Designing a minibinder against RecX

The site considered here on the bacterial regulatory protein RecX poses a mixed chemical problem. It combines a strand edge, whose backbone offers hydrogen bonds, with a patch of aromatic side chains and polar loops bearing both charges. A binder has to cover the greasy surface without burying the polar groups unpaired. All structures and outcomes below come from computational prediction and may not reflect real binding.

Target sequence: MQVVNINYSKSKEVFEVVFEDETRLLLNYNIFEKYKVSVDMDFSEAEILEMKYFSDIERAKSRAINYISGKLKTKYEVRLKLKENGFAEDIIDEVLDILEKEEYLNDRVYCEIFIEDKKN

Starting binder: MEPYTASEIIEFFMKNHDLSKEIAKGIVQIAVLSKERGKRKVTISIEDDDGTYEYEFDLSKNGNWKLIEIVQ

Predicted complex (target, then binder):
Amino acid sequence: MQVVNINYSKSKEVFEVVFEDETRLLLNYNIFEKYKVSVDMDFSEAEILEMKYFSDIERAKSRAINYISGKLKTKYEVRLKLKENGFAEDIIDEVLDILEKEEYLNDRVYCEIFIEDKKN
Amino acid sequence: MEPYTASEIIEFFMKNHDLSKEIAKGIVQIAVLSKERGKRKVTISIEDDDGTYEYEFDLSKNGNWKLIEIVQ
């Protein structure tokens, strides 16, 4: 599938890659730069799906970190925020796993804080 | 208009469209990669708060870029 045009959308914060069949791929900067996307390049369906998957993961992770930065959130709260932003469930599931592994989220810690407050 | 360096074009997009340096570099990279693939000219679009803008990149003979805003 050949790239015929590229737009930058400031409102969506994405490079919008337009293919010869007029389908569109939305990429964050990191994935756009990593795959060296430009006009007249040819990408397979598998490559397009790969770019979309990794870009969506990074975009959703960034939105979630910004949401968490002010105070502790549960996985459920983060899930609802990402759904509101329009990310697919498989993307959200992966992002929640990543955030928990990176210690941005810990529902066990949240419960421990609640129990401590109840004692006092 | 005089040919511009990549740095000057990056600053132009940062100032005139309020884009991060990272994004402005990504836009210029489109032109660089197109040149490496044998194209002399490439057009890109930017959508910002005020509307959609089109720019044509054209590499001058001595390596600096011409940047031409295409009005609708």
């Amino acid at each position: 599938m050949q790239v015929v045009n590229i737009n930058y959308s400031k409102s969506k914060e994405v490079f919008e890659v337009v293919f010869e069949d007029e389908t569109r791929l939305l990429l964050n900067y990191n994935i756009f730069e990593k795959y060296k996307v430009s006009v007249d390049m040819d990408f397979s369906e598998a490559e397009i799906l790969e770019m979309k998957y990794f870009s969506d993961i990074e975009r959703a992770k960034s939105r979630a970190i910004n949401y968490i930065s002010g105070k502790l959130k549960t996985k459920y709260e983060v899930r609802l925020k990402l759904k509101e932003n329009g990310f697919a469930e498989d993307i959200i599931d992966e992002v929640l796993d990543i955030l928990e592994k990176e210690e941005y989220l810990n529902d066990r810690v949240y419960c421990e804080i609640f129990i401590e407050d109840k004692k006092n | 208009m005089e040919p511009y360096t990549a740095s000057e074009i990056i600053e132009f997009f940062m100032k005139n469209h309020d884009l991060s340096k990272e994004i402005a570099k990504g836009i210029v990279q489109i032109a660089v990669l197109s040149k490496e693939r044998g194209k002399r000219k490439v057009t890109i679009s930017i959508e910002d708060d005020d509307g959609t803008y089109e720019y044509e990149f054209d590499l001058s003979k001595n390596g600096n870029w011409k940047l031409i805003e295409i009005v609708q």

In the 72-residue starting binder, the first strand pairs with the target's strand at Tyr8, the second helix lies across target Phe15, Tyr29 and Phe32, and Asp18 forms a salt bridge with target Lys10. Each mutant is compared with the working design, the best one so far, which at first is this starting binder. All swaps are in the binder.

Carrying Ile23Trp/Leu33Gln/Ile44Leu/Glu47Met, the binder is predicted to attach far less firmly, and no reliable complex emerges. Ile23, on the second helix, sits against target Tyr8, Phe15 and Tyr29, where tryptophan may be too large. The simultaneous swaps leave that explanation untested.

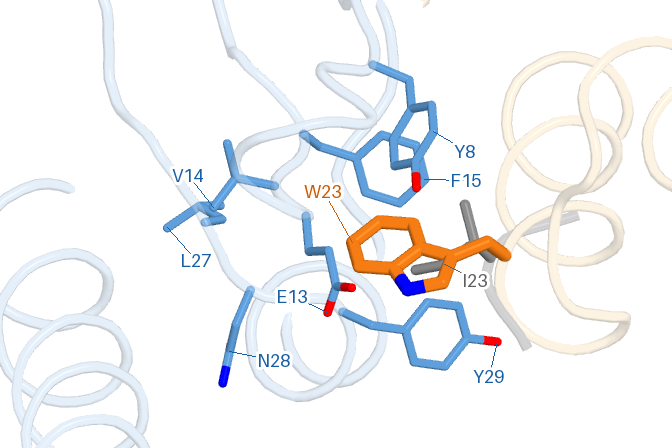
Ile23Trp near target Tyr8, Phe15 and Tyr29, with the old side chain gray, the new one orange and target residues blue. In every panel, a dashed line is a polar contact in that particular model; some don't hold up in repeat predictions, and the text doesn't count them.

Arg37Asn/Ser45Glu/Ile46Leu/Glu47Met renders the binder less sticky in the model. Strand pairing survives and Leu46 leans on target Tyr8, but Met47 cannot make glutamate's hydrogen bonds to target Ser9 and Ser11. Asn37 bonds to the backbone of target Val39, giving up arginine's hold on Asp40 and Met41. The Asp18 salt bridge also goes, although binder Asp48 gains one to the same lysine.

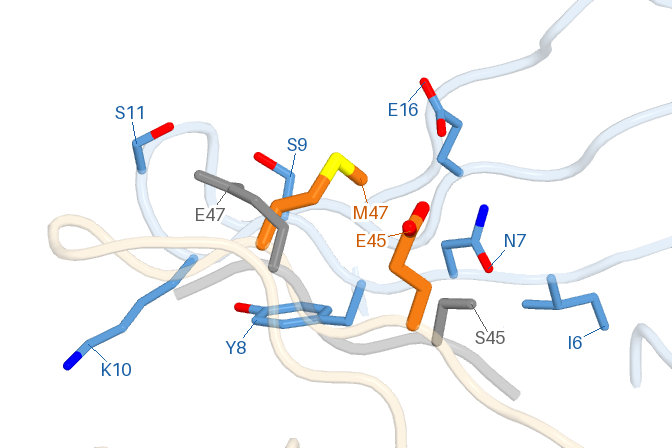
Glu47Met and Ser45Glu beside the target stretch from Ile6 to Ser11.

The bottom line on Ser45Glu/Ile46Val/Glu47Gln is that predicted binding is about the same, so the working design stays. Glu45 loses serine's hydrogen bond to target Asn7 but keeps the backbone pairing, and Val46 only grazes target Tyr8, as isoleucine does. Gln47 still bonds to target Ser9 and Ser11, suggesting that these hydroxyls can accept a neutral partner.

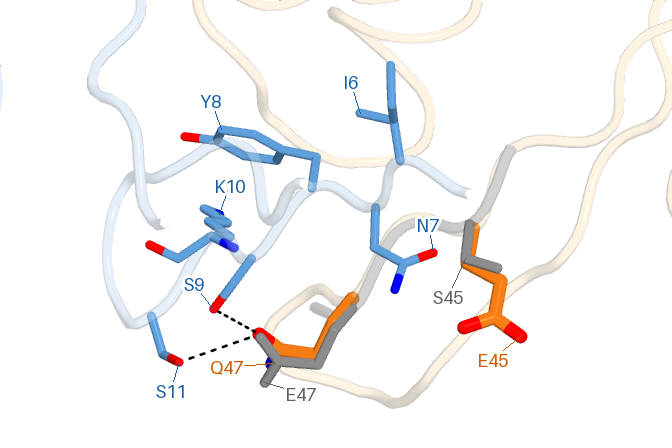
Glu47Gln and Ser45Glu with target Asn7, Tyr8, Ser9 and Ser11.

With Leu19Lys/Glu22Asp/Gln29Tyr, predicted binding worsens sharply and the binder's placement becomes uncertain. Loop residue Leu19 rests on target Tyr8 and Lys10, so a lysine there could meet a like charge. Aspartate shortens the side chain lying on target Tyr29, while tyrosine adds bulk where Gln29 only brushes target Glu33 and Lys36.

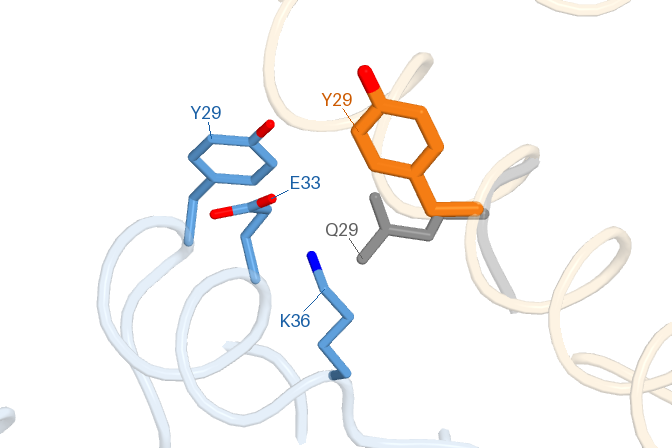
Gln29Tyr overlaid on the earlier design's pose, near target Tyr29, Glu33 and Lys36.

Leu19Tyr/Glu22Phe/Arg37Glu is expected to weaken binding greatly, with no dependable pose. Rings at 19 and 22 might seem suited to the target's Tyr8 and Tyr29, but they need room as well as compatible chemistry. Glu37 also puts a negative charge where arginine bonds to the backbone of target Asp40, a possible source of repulsion.

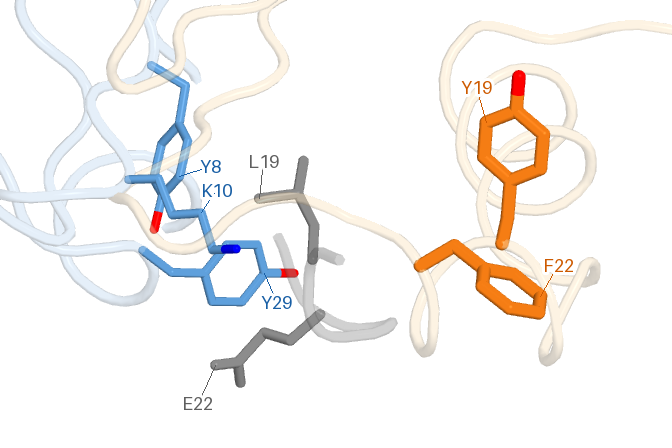
Leu19Tyr and Glu22Phe overlaid on the earlier design's pose, with target Tyr8, Lys10 and Tyr29.

Under Ile23Arg/Ser34Asp/Ile44Asp, modelled binding suffers badly and no convincing complex forms. All the new side chains are charged: one faces the aromatic patch, one replaces a hydrogen-bond partner of target Ser38, and one lies near target Ile6. Stripping water from unpaired charges is costly, which may explain the result.

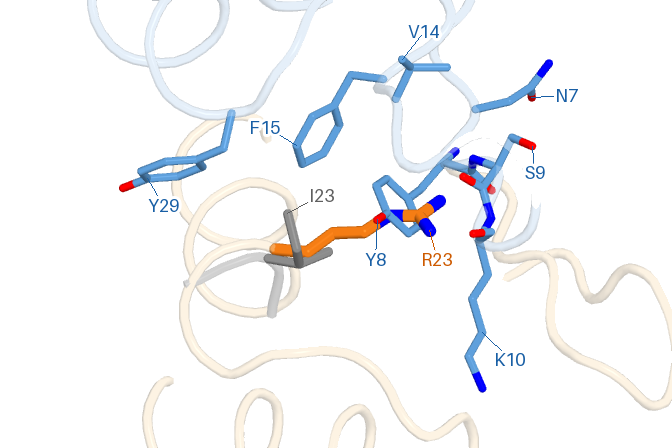
Ile23Arg overlaid on the earlier design's pose, among target Tyr8, Phe15 and Tyr29.

Carrying Asp18Glu/Arg37Tyr/Val42Asn/Ser45His, the binder should attach less firmly, by the prediction. Glu18 keeps the salt bridge to target Lys10, and His45 reproduces serine's contacts with target Asn7 and Tyr8. Tyr37 lies against target Asp40 and Met41 without arginine's hydrogen bond, and Asn42 loses valine's contact with target Val39. The cost therefore seems to arise around that target loop.

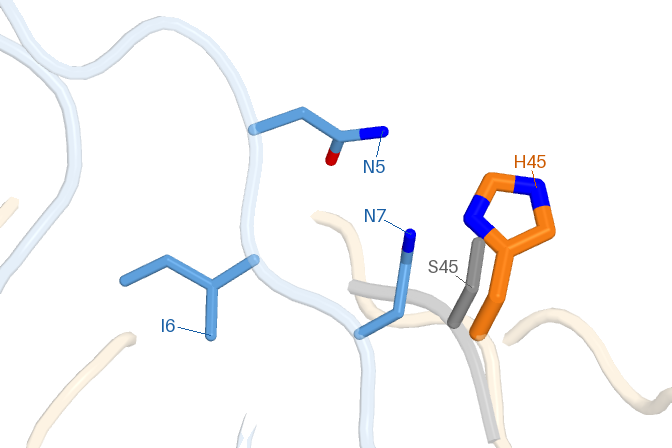
Ser45His beside target Asn5, Ile6 and Asn7.

Ile30Leu/Ser34Phe/Ser45Gly/Ile46Asn makes the modelled binder much less sticky, and its position is unresolved. Leucine reshapes the helix side chain that meets target Ile6 and Phe32, and phenylalanine removes the hydroxyl that bonds to target Ser38. Glycine and asparagine both favor strands poorly, so the pairing edge may also loosen.

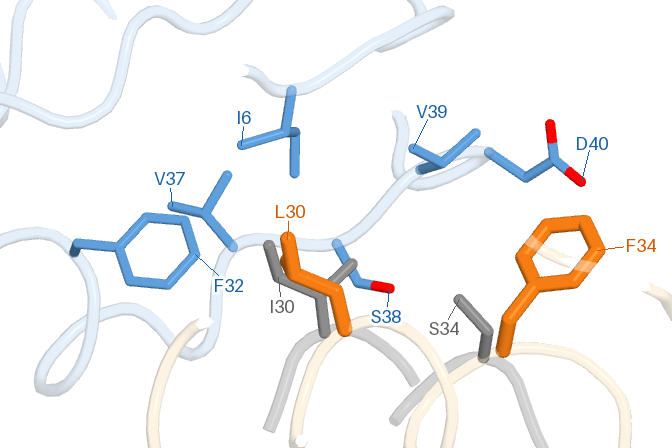
Ile30Leu and Ser34Phe with target Ile6, Phe32 and Ser38.

The predicted result of Leu19Met/Glu22Asp/Ile27Ser/Leu33Gln is far poorer binding, without a trustworthy pose. Helix residue Ile27 touches target Phe15, and Leu33 rests against target Lys36 and Ser38. A small polar serine would probably cover the phenylalanine badly, although the changes at 19 and 22 also affect contacts with the aromatic patch.

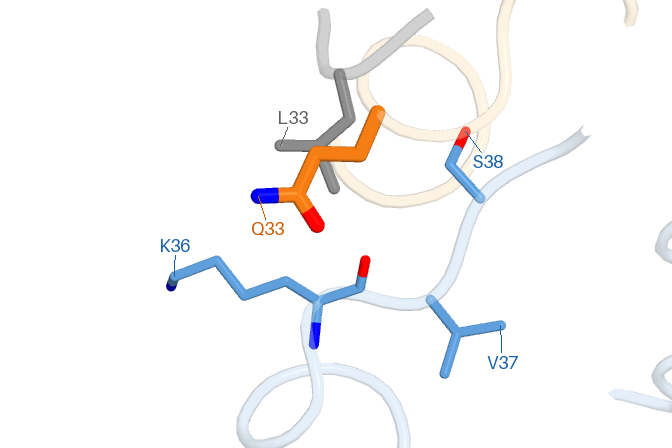
Leu33Gln overlaid on the earlier design's pose, near target Lys36, Val37 and Ser38.

With Asp18Asn/Ile27Leu/Leu33Met/Glu47Pro, computed binding worsens steeply and no clear docking is found. The helix swaps are chemically mild, but Asn18 lacks the charge that pairs with target Lys10. Proline has no backbone NH, so it is unlikely to reproduce Glu47's pairing with target Tyr8 and Lys10.

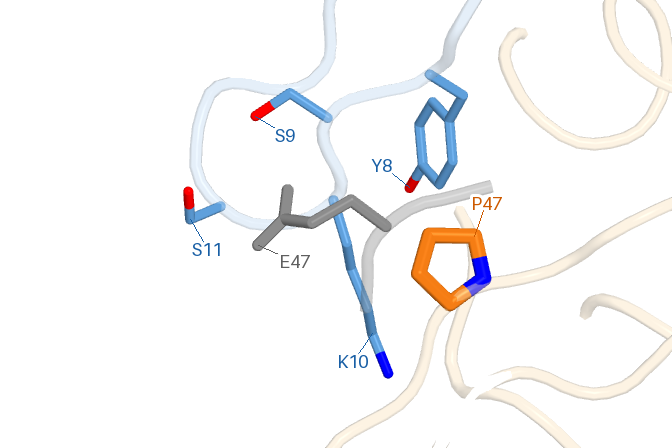
Glu47Pro opposite target Tyr8, Ser9, Lys10 and Ser11.

Ser34Phe/Ile44Tyr/Ile46Leu/Glu47Gln is expected to weaken binding severely, leaving the complex ill defined. Leu46 and Gln47 have each appeared in a mutant that still docks, so suspicion falls on the new rings. One replaces a small serine beside target Ser38, and the other a strand residue that only skims target Ile6.

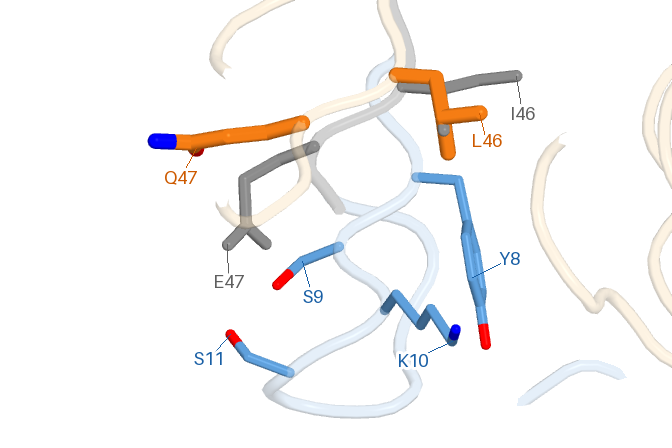
Glu47Gln and Ile46Leu overlaid on the earlier design's pose, along target Tyr8 to Ser11.

For Ile23Phe/Ile44Leu/Ile46Trp/Glu47Phe, predicted binding suffers heavily and no pose can be trusted. Phe47 cannot hydrogen-bond to the target serines through its side chain, and Trp46 adds bulk near target Tyr8. Like tryptophan and arginine, phenylalanine is larger than Ile23, consistent with limited space there, though none is tested alone.

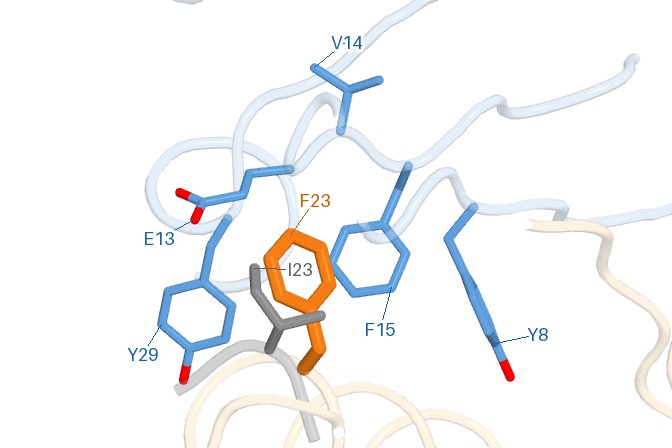
Ile23Phe among target Tyr8, Phe15 and Tyr29.

Carrying Asp18Arg/Ile27Ala/Asp49Asn, the binder is predicted to hold far less firmly, with no settled placement. Target Lys10 loses its salt-bridge partner at 18 to a like charge, and the loosely touching acid at 49 is neutralized. Alanine also shrinks the side chain covering target Phe15. Either the charges or the packing could be responsible.

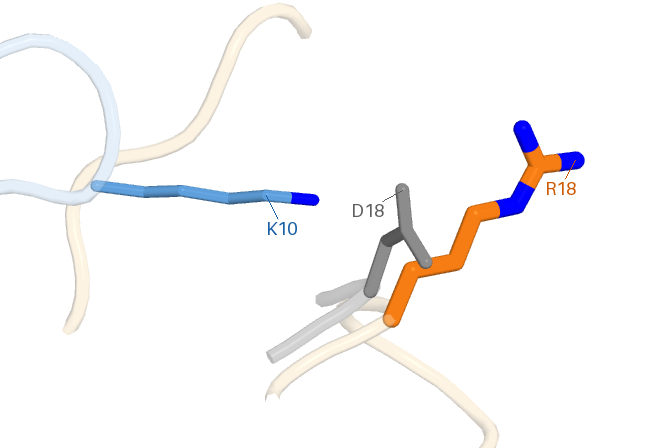
Asp18Arg next to target Lys10.

Gly26Ala/Ile44Val/Asn62Asp renders the binder stickier in the model, and this mutant becomes the working design. Gly26 hardly reaches the aromatic patch, whereas alanine's methyl group nestles against target Phe15 and Tyr29. Binder Ile27 also gains contact with target Tyr8. Val44 remains marginal to target Ile6 and Asp62 makes no lasting contact. Ala26 is thus the likeliest contributor, perhaps by filling a gap and steadying the helix, but it is not isolated.

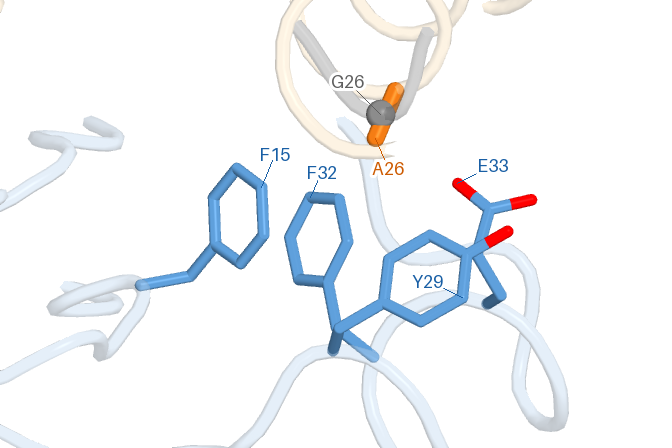
Gly26Ala facing target Phe15, Tyr29, Phe32 and Glu33.

The bottom line on Leu33Lys/Lys39His/Ser45Leu/Lys66Tyr is improved predicted binding, and these swaps join the working design. Lys33 keeps contact with target Ser38 but leaves Lys36. His39 exchanges a salt bridge to target Asp40 for a hydrogen bond and close packing. Leu45 lies on target Asn7 and still pairs with Tyr8, though no longer with Ile6, while Tyr66 makes no steady contact. Binder Ile30 replaces Ile27 against target Phe15, and hydrogen bonds from binder Ile30 and Ser34 to target Ser38 disappear. These trades do not clearly explain the gain.

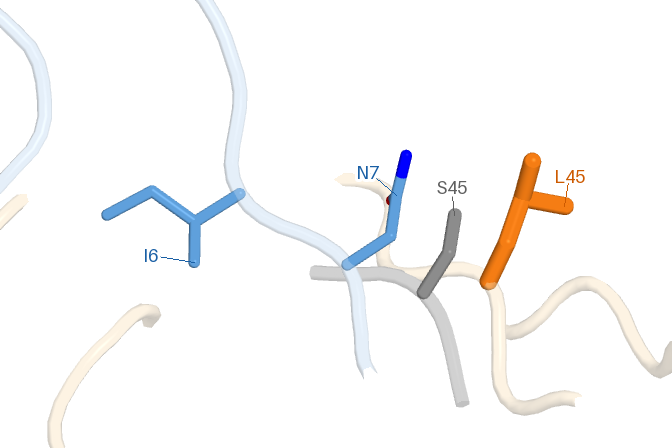
Ser45Leu beside target Ile6 and Asn7.

With Ala26His/Lys33Gln/Thr43Gln/Glu47Gln, modelled binding worsens greatly and the pose is unreliable. Histidine puts a polar ring where alanine meets target Phe15 and Tyr29, making crowding a plausible cause. Gln47 is tolerated in an earlier mutant and Thr43 only brushes the target strand. Gln33, beside target Ser38, remains suspect, since no mutant carrying it docks convincingly.

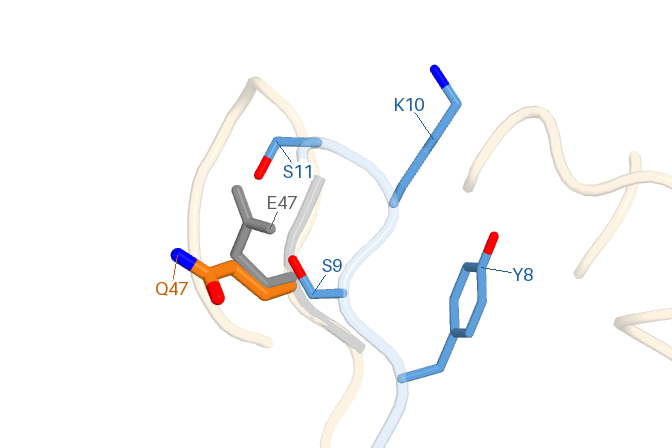
Glu47Gln with target Tyr8, Ser9, Lys10 and Ser11.

Ala26Trp/Lys33His/Ile46Tyr is expected to weaken binding greatly. Trp26 extends to target Phe32 and Glu33 and hydrogen-bonds to Tyr29, His33 stays on target Ser38, and Tyr46 presses against target Tyr8 and Lys10. However, Asp18 loses its salt bridge, Leu19 leaves target Tyr8 and Ile30 leaves target Phe15. The large rings appear to make their contacts by displacing existing ones.

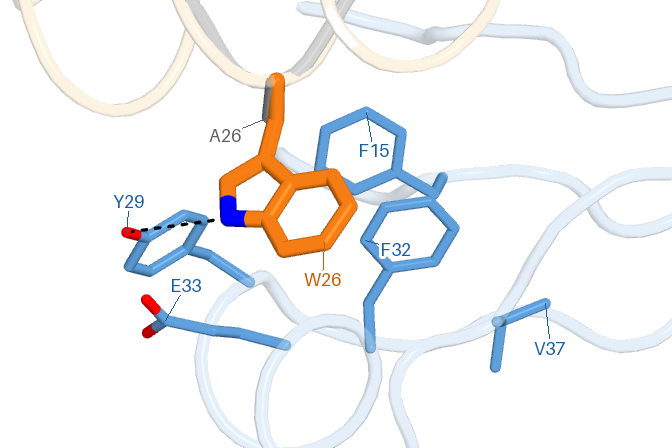
Ala26Trp with target Phe15, Tyr29, Phe32 and Glu33.

The best design overall carries Gly26Ala/Leu33Lys/Lys39His/Ile44Val/Ser45Leu/Asn62Asp/Lys66Tyr. It is predicted to bind better than the starting binder, and its interface is modelled with confidence.

Final binder: MEPYTASEIIEFFMKNHDLSKEIAKAIVQIAVKSKERGHRKVTVLIEDDDGTYEYEFDLSKDGNWYLIEIVQ

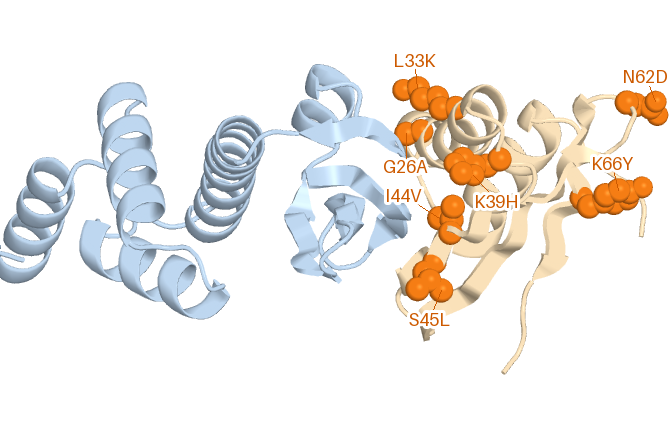
The whole final complex, with the target pale blue, the binder pale orange and side chains that differ from the start as orange spheres.

Because every mutant combines swaps, the preferences at single positions are inferences. Over the target's Tyr8, Phe15, Tyr29 and Phe32, the predictions favor closely fitting aliphatic side chains: binder Leu19, Ile23, Ile27 and Ile30, with a small alanine at 26 and Glu22 lying along target Tyr29. Along the target strand they favor intact backbone pairing at binder positions 45 and 47. Position 45 accepts varied side chains, while 47 seems to need a hydrogen-bonding one, such as glutamate, for target Ser9 and Ser11. Target Lys10 is best surrounded by acids, here binder Asp18, Asp48 and Asp49, and the target loop from Ser38 to Asp40 is served by binder Lys33, Arg37 and His39. The predictions disfavor large rings at binder positions 23, 26 and 46, charges or shrunken side chains in place of the isoleucines over the aromatic patch, proline in the pairing strand, and giving up the acid at 18 or the arginine at 37.